Scientist: The target is the copper chaperone CopZ from Mycoplasmatota: MKKAEYDVIGMHCVSCSMGINNILKKTKGVSEVNVELGSSKVFITYDENAVNDKLIVDQVARLGYKAVKSKEL

The starting design is a nanobody, numbered sequentially along its chain: EVQLQASGGGLVQPGGSLRLSCAASGIDTSRYPVSWYRQAPGKQREVVATIYPYGIIFYQDSVEGRFTISRDMAKNTVYLQMNSLKPEDTAVYFCNAHRHGSSSEQYWGQGTQVTVSS

This is the structural model for those sequences.
Amino acid sequence: MKKAEYDVIGMHCVSCSMGINNILKKTKGVSEVNVELGSSKVFITYDENAVNDKLIVDQVARLGYKAVKSKEL
Amino acid sequence: EVQLQASGGGLVQPGGSLRLSCAASGIDTSRYPVSWYRQAPGKQREVVATIYPYGIIFYQDSVEGRFTISRDMAKNTVYLQMNSLKPEDTAVYFCNAHRHGSSSEQYWGQGTQVTVSS
Repeated sequence: MKKAEYDVIGMHCVSCSMGINNILKKTKGVSEVNVELGSSKVFITYDENAVNDKLIVDQVARLGYKAVKSKEL
Repeated sequence: EVQLQASGGGLVQPGGSLRLSCAASGIDTSRYPVSWYRQAPGKQREVVATIYPYGIIFYQDSVEGRFTISRDMAKNTVYLQMNSLKPEDTAVYFCNAHRHGSSSEQYWGQGTQVTVSS
């Protein structure tokens, strides 16, 4: 399991954060999602054998937002 | 100038149906998240349903299976079809559009009252 932090460009509303949380929690291999609306950040815990950065970015893009990895933890 | 006009509220018996409409001008509802919120007396405003760009939809757990959010792109209008209404659904319903980018702007419609009572 790895942890990573993403900046989510455009995530400034409650409905934005709930959509991001929902789509990422439903992604296979993602075990935890923590969305910080105030900082526009998402923290995820995932199985590195099932999930890569491109998959996360692509899921967020399906909602119309852009995720940029800020940190691998 | 962005304007959202919410309509369709009313008084209905438990188990009944209502359809809320949010007609938008000045913003393209297909490019930004559009949500229905509700606020019951003495409670915090909560998200009920959101339709996102490209058509992904979120529902609050308590309404999933009963409420349907949809968009008519030709009319630039977002709907909330509310079926199997319960007294717990009684609230003022608001539509909201969030134009995200380098600056974040939220736009709110006026509220429309939904009352479910026997």

How does it sit on the target?

Colleague: All the structures and binding outcomes here are computed predictions, not measurements. The nanobody's CDR2 lies against CopZ's helices. Its Tyr52 hydrogen-bonds to the backbone of target Ser15 and Gly19 and rests against Leu63 and Tyr65. Nearby, binder Thr50, Ile56 and Phe58 also meet the helices. Ser35 in CDR1 hydrogen-bonds to target Ser15, and framework Val47 covers target Val14, Ser15 and Met18. CDR3 reaches the target loop carrying Gly10, His12 and Cys13.

Scientist: The first step is Ile56Asn, in CDR2. What happens?

Colleague: It gives a predicted gain and becomes the parent sequence. Isoleucine lies against target Arg62 and Leu63. Asparagine keeps the Leu63 contact and hydrogen-bonds to the Arg62 backbone, suggesting that a polar group is useful at this helix end.

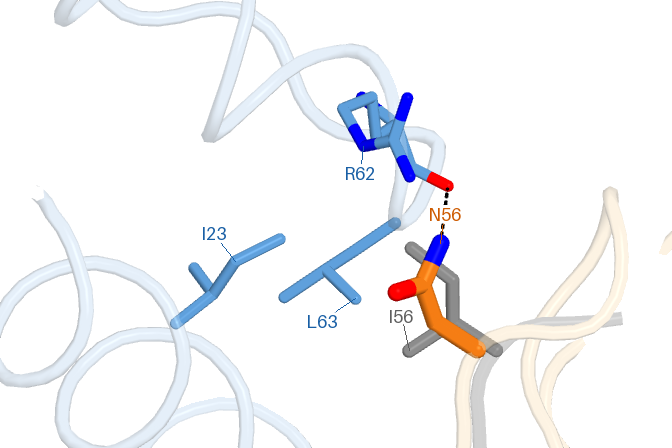
Ile56Asn, with the old side chain gray, the new one orange, and target Ile23, Arg62 and Leu63 blue. In every panel, a dashed line is a polar contact in that particular model; the discussion ignores those that don't recur across predictions.

Scientist: What about Thr50Ile, also in CDR2?

Colleague: The calculation disfavors it. Threonine sits against target Ser15, while the isoleucine variant cannot be placed reliably. The larger side chain may not fit there.

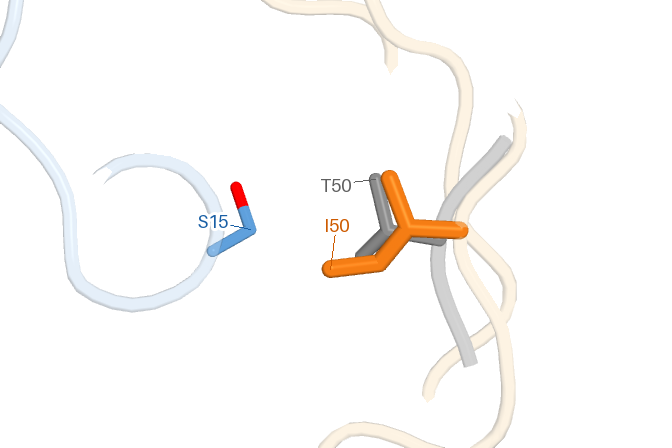
Thr50Ile beside target Ser15.

Scientist: And Tyr54His with Phe58Met, both in CDR2?

Colleague: Together they bring a predicted loss. In the parent sequence, Tyr54 only grazes target Ala61, Arg62 and Gly64, while Phe58 lies on target Met18 and Asn22. The variant's placement is uncertain, and neither change can be blamed alone.

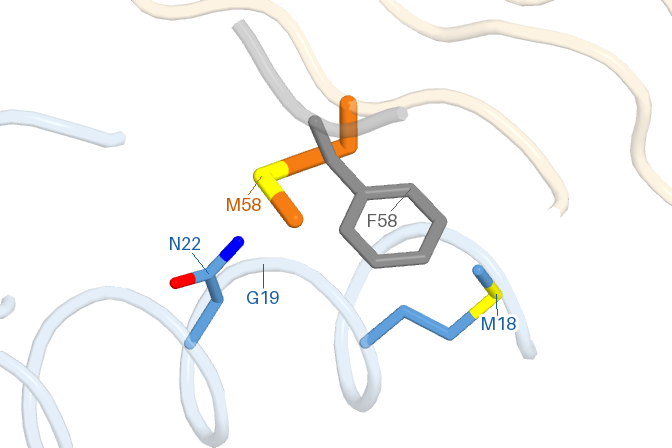
Phe58Met with target Met18, Gly19 and Asn22.

Scientist: How does Tyr52Leu in CDR2 fare with Gln106Asn in CDR3?

Colleague: The pair is strongly disfavored, with no dependable structure. Leucine lacks the ring and hydroxyl with which Tyr52 reaches the target backbone at Ser15 and Gly19. Gln106 merely brushes target His12 and Cys13, so position 52 is the likelier cause, though this step does not isolate it.

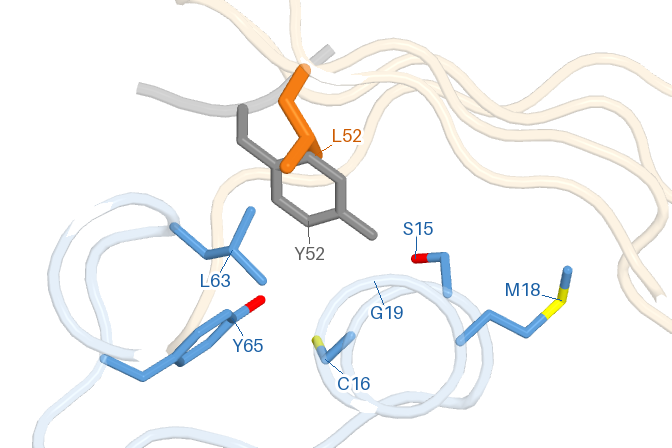
Tyr52Leu among target Ser15, Gly19, Leu63 and Tyr65.

Scientist: What comes of Tyr52Gly with Phe58Met?

Colleague: A large predicted loss. Glycine removes the side chain lying against target Gly19, Leu63 and Tyr65, and methionine replaces the ring over target Met18 and Asn22. Both could weaken the packing, but the new contacts are too uncertain to read.

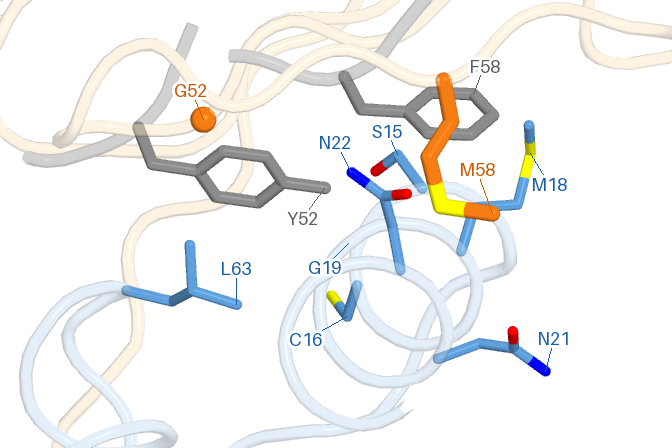
Tyr52Gly and Phe58Met near target Ser15, Met18, Gly19, Asn22 and Leu63.

Scientist: And Phe58Ile alone?

Colleague: It is disfavored by the calculation, which finds no convincing arrangement. A flat ring probably covers the helix surface at target Met18 and Asn22 better than a shorter, branched side chain.

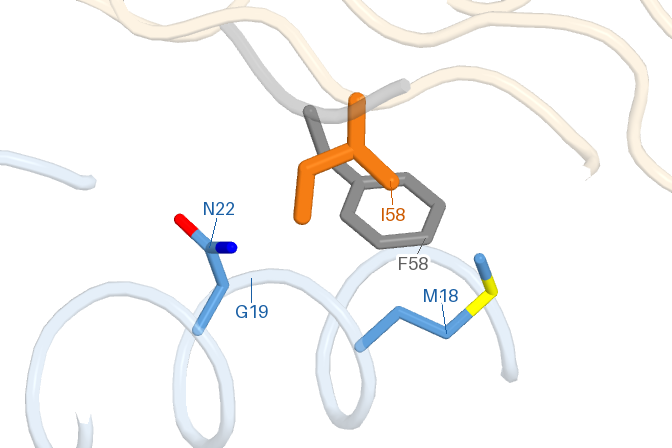
Phe58Ile with target Met18, Gly19 and Asn22.

Scientist: What does Thr50Val do?

Colleague: The prediction is essentially unchanged, so threonine stays. Valine has nearly the same shape and touches target Ser15 too. Taken with the isoleucine result, this suggests that size matters more here than the hydroxyl.

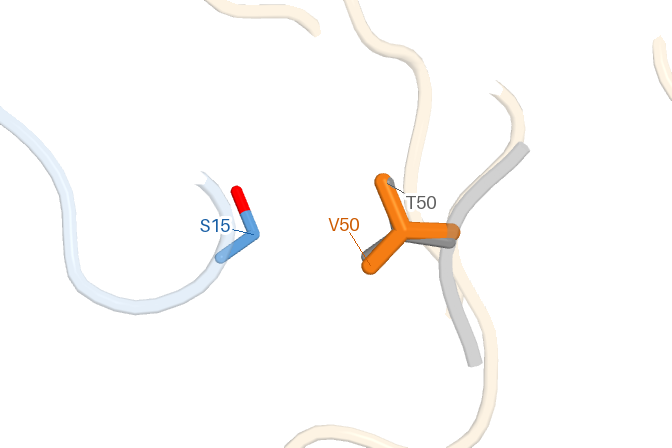
Thr50Val beside target Ser15.

Scientist: Next is Phe58Lys with Ser104Ile, in CDR3. How do they fare?

Colleague: The calculation strongly disfavors them. Lysine puts a flexible, charged chain where the ring meets target Met18 and Asn22, and isoleucine adds bulk where serine meets target His12. Either could hurt, and no trustworthy structure emerges to distinguish them.

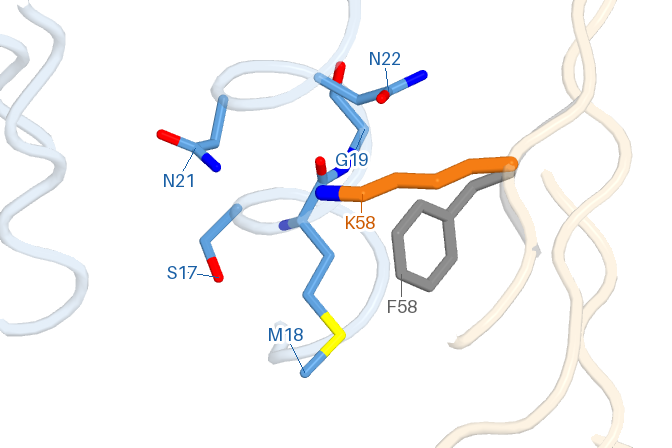
Phe58Lys, overlaid on the parent sequence's pose, near target Met18, Gly19 and Asn22.

Scientist: What about Tyr52His by itself?

Colleague: That is a large predicted loss, and the nanobody's position becomes uncertain. This step isolates position 52. Histidine is aromatic and can hydrogen-bond, but it is probably too short to reach the backbone of target Ser15 and Gly19 while covering Leu63 and Tyr65.

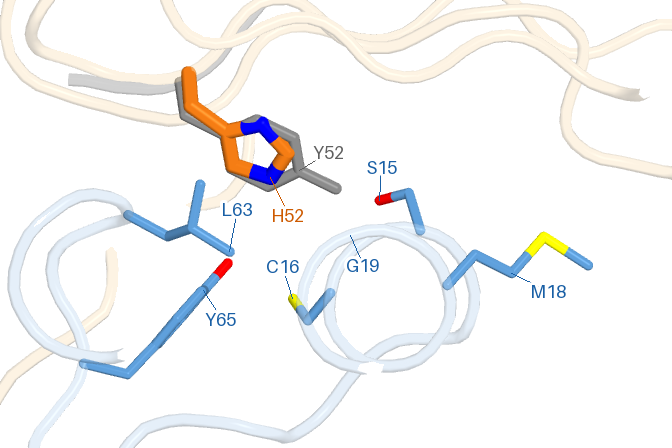
Tyr52His among target Ser15, Gly19, Leu63 and Tyr65.

Scientist: And Tyr52Arg with Asn56Ser?

Colleague: They are heavily disfavored, without a reliable complex. The parent residues hydrogen-bond to the target backbone, Tyr52 at Ser15 and Gly19, and Asn56 at Arg62. Charged arginine may suit the partly hydrophobic site poorly, and serine may fall short, but their effects cannot be separated.

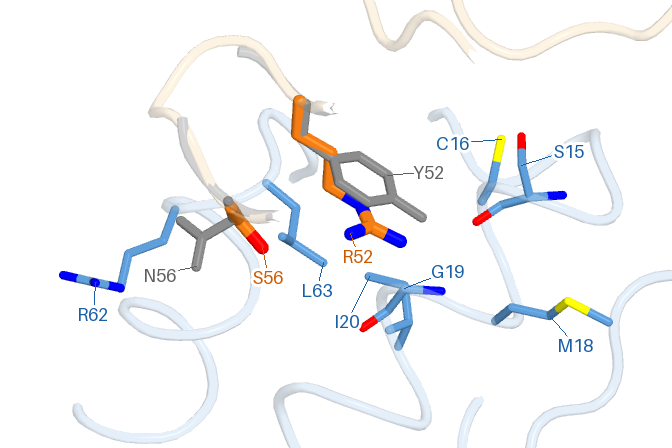
Tyr52Arg and Asn56Ser, overlaid on the parent sequence's pose, near target Ser15, Gly19, Arg62 and Leu63.

Scientist: What happens with His98Tyr, in CDR3?

Colleague: The calculation favors it, and it joins Asn56 in the parent sequence. Histidine contacts target His12, Cys13 and Cys16. Tyrosine keeps those neighbors and also reaches target Gly10, hydrogen-bonding to its backbone, which plausibly explains the gain. Elsewhere, binder Gln106 settles against target Cys13, while binder His100 loses contact with target Tyr65.

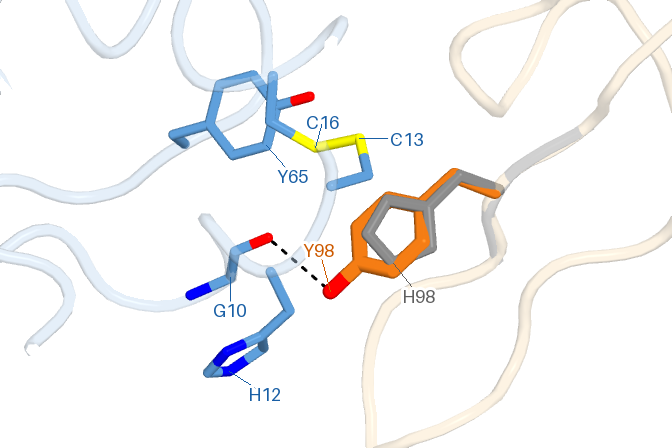
His98Tyr with target Gly10, His12, Cys13 and Cys16.

Scientist: How about Pro33Val, in CDR1?

Colleague: It comes out about level and is not kept. Proline skims target Tyr65, and valine only skims Ser15 and Tyr65, so neither seems to contribute much. Binder Gln106 loses its contact with target Cys13 at no evident cost.

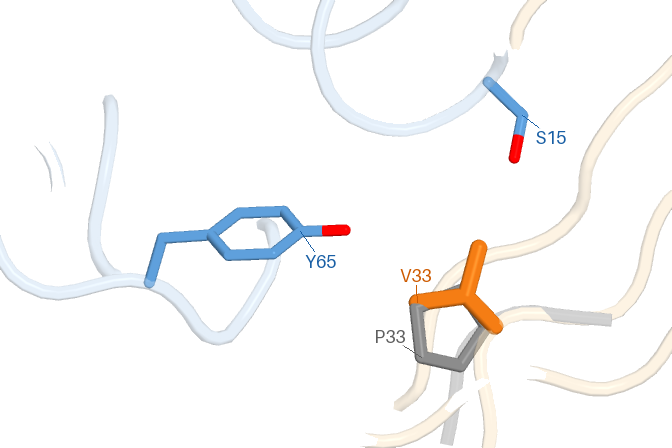
Pro33Val near target Ser15 and Tyr65.

Scientist: And Tyr54Lys?

Colleague: A predicted loss follows. In the current parent sequence, Tyr54 leans on target Arg62, whereas lysine hardly reaches Ala61 and Arg62. The bond from binder Asn56 to the Arg62 backbone also disappears, as does binder Gln106's contact with target Cys13. A positive charge beside arginine may be unwelcome, or the ring may simply be missed.

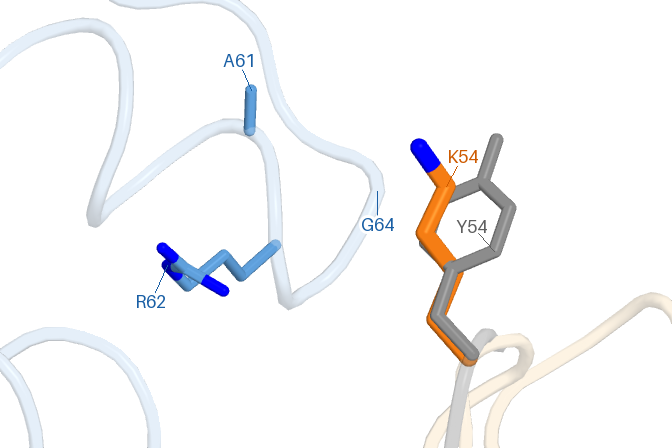
Tyr54Lys near target Ala61, Arg62 and Gly64.

Scientist: What does Ser35Thr do in CDR1?

Colleague: It is roughly neutral in the calculation, and serine stays. Both hydrogen-bond to target Ser15, so the shared hydroxyl may be what counts. Threonine adds packing against that serine, while binder Gln106 slips off target Cys13.

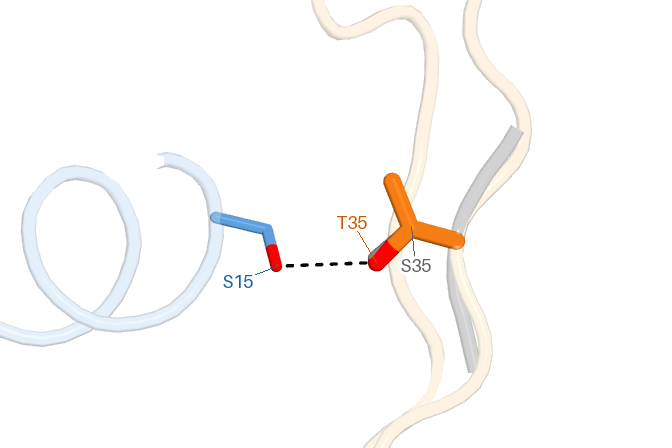
Ser35Thr beside target Ser15.

Scientist: What about Tyr54Trp with Tyr98Gln?

Colleague: The predicted loss is large, and the variant has no well-defined placement. Tryptophan enlarges the ring beside target Arg62, while glutamine removes the ring spanning target Gly10, His12, Cys13 and Cys16. Losing that coverage is a plausible cause, but tryptophan could contribute too.

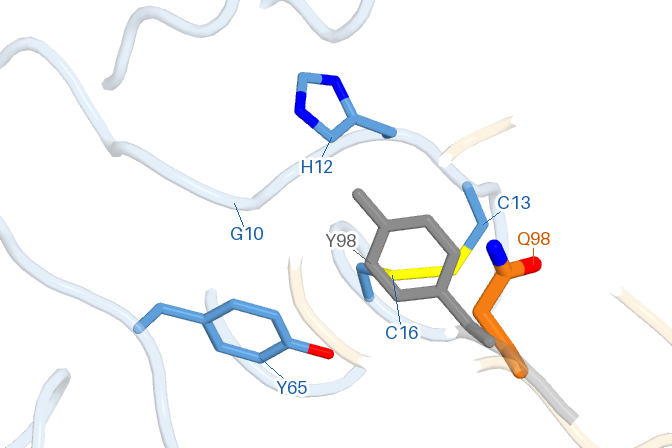
Tyr98Gln with target Gly10, His12, Cys13 and Cys16.

Scientist: And Asn56Trp in CDR2 with His100Phe in CDR3?

Colleague: This pair is favored by the calculation, and both changes are kept. Tryptophan gives up asparagine's bond to the target Arg62 backbone, but hydrogen-bonds to target Asn22 and spreads across Ile23, Lys26, Arg62 and Leu63. Its broad ring and NH group seem suited to this mixed surface. Phe100 rests on target Gly10, where histidine only grazes Gly10 and Gly64, and binder Gln106 leaves target Cys13. Neither change can take the credit alone.

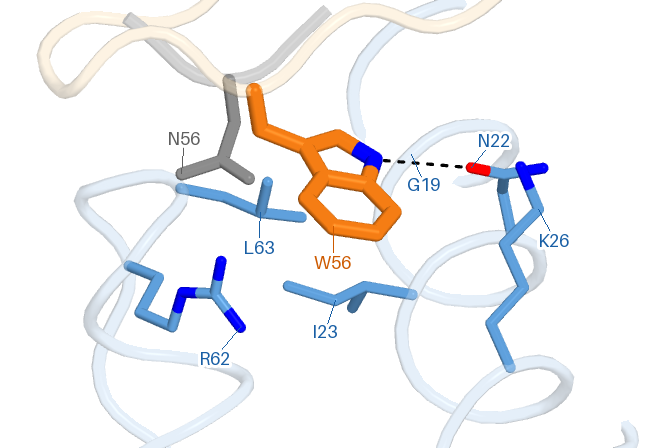
Asn56Trp among target Asn22, Ile23, Lys26, Arg62 and Leu63.

Scientist: Which design is best overall?

Colleague: The one carrying Ile56Trp, His98Tyr and His100Phe relative to the start: EVQLQASGGGLVQPGGSLRLSCAASGIDTSRYPVSWYRQAPGKQREVVATIYPYGWIFYQDSVEGRFTISRDMAKNTVYLQMNSLKPEDTAVYFCNAYRFGSSSEQYWGQGTQVTVSS

It shows a large predicted gain over the starting design, with moderate confidence in the modelled interface.

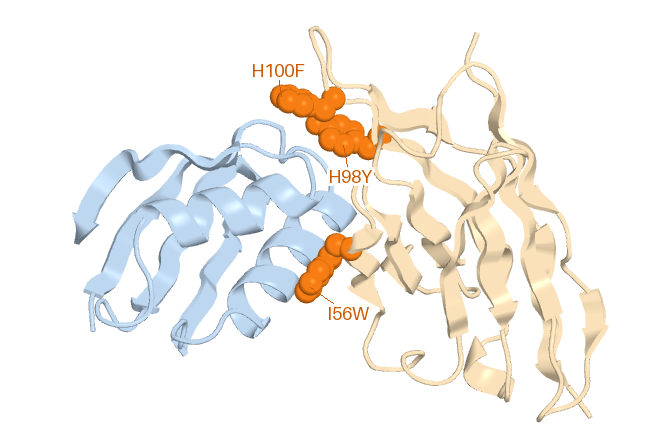
The final complex, with the target pale blue, the binder pale orange, and the side chains that differ from the start as orange spheres.

Scientist: So what does this target want from a binder?

Colleague: The predictions favor aromatic side chains that combine packing with hydrogen bonds. Binder Tyr52 appears central, bonding to the target backbone at Ser15 and Gly19, and Tyr98 plays a similar role at target Gly10. Position 56 seems to benefit from a hydrogen-bonding side chain, either asparagine or, in the best design, tryptophan accompanied by Phe100. Rings are also preferred at binder 58, over target Met18 and Asn22, and at binder 54, beside target Arg62.

Around target Ser15, the predictions support small residues: serine or threonine at binder 35, and threonine or valine at 50. They argue against isoleucine at 50 or 58, lysine at 54 and, above all, replacing Tyr52.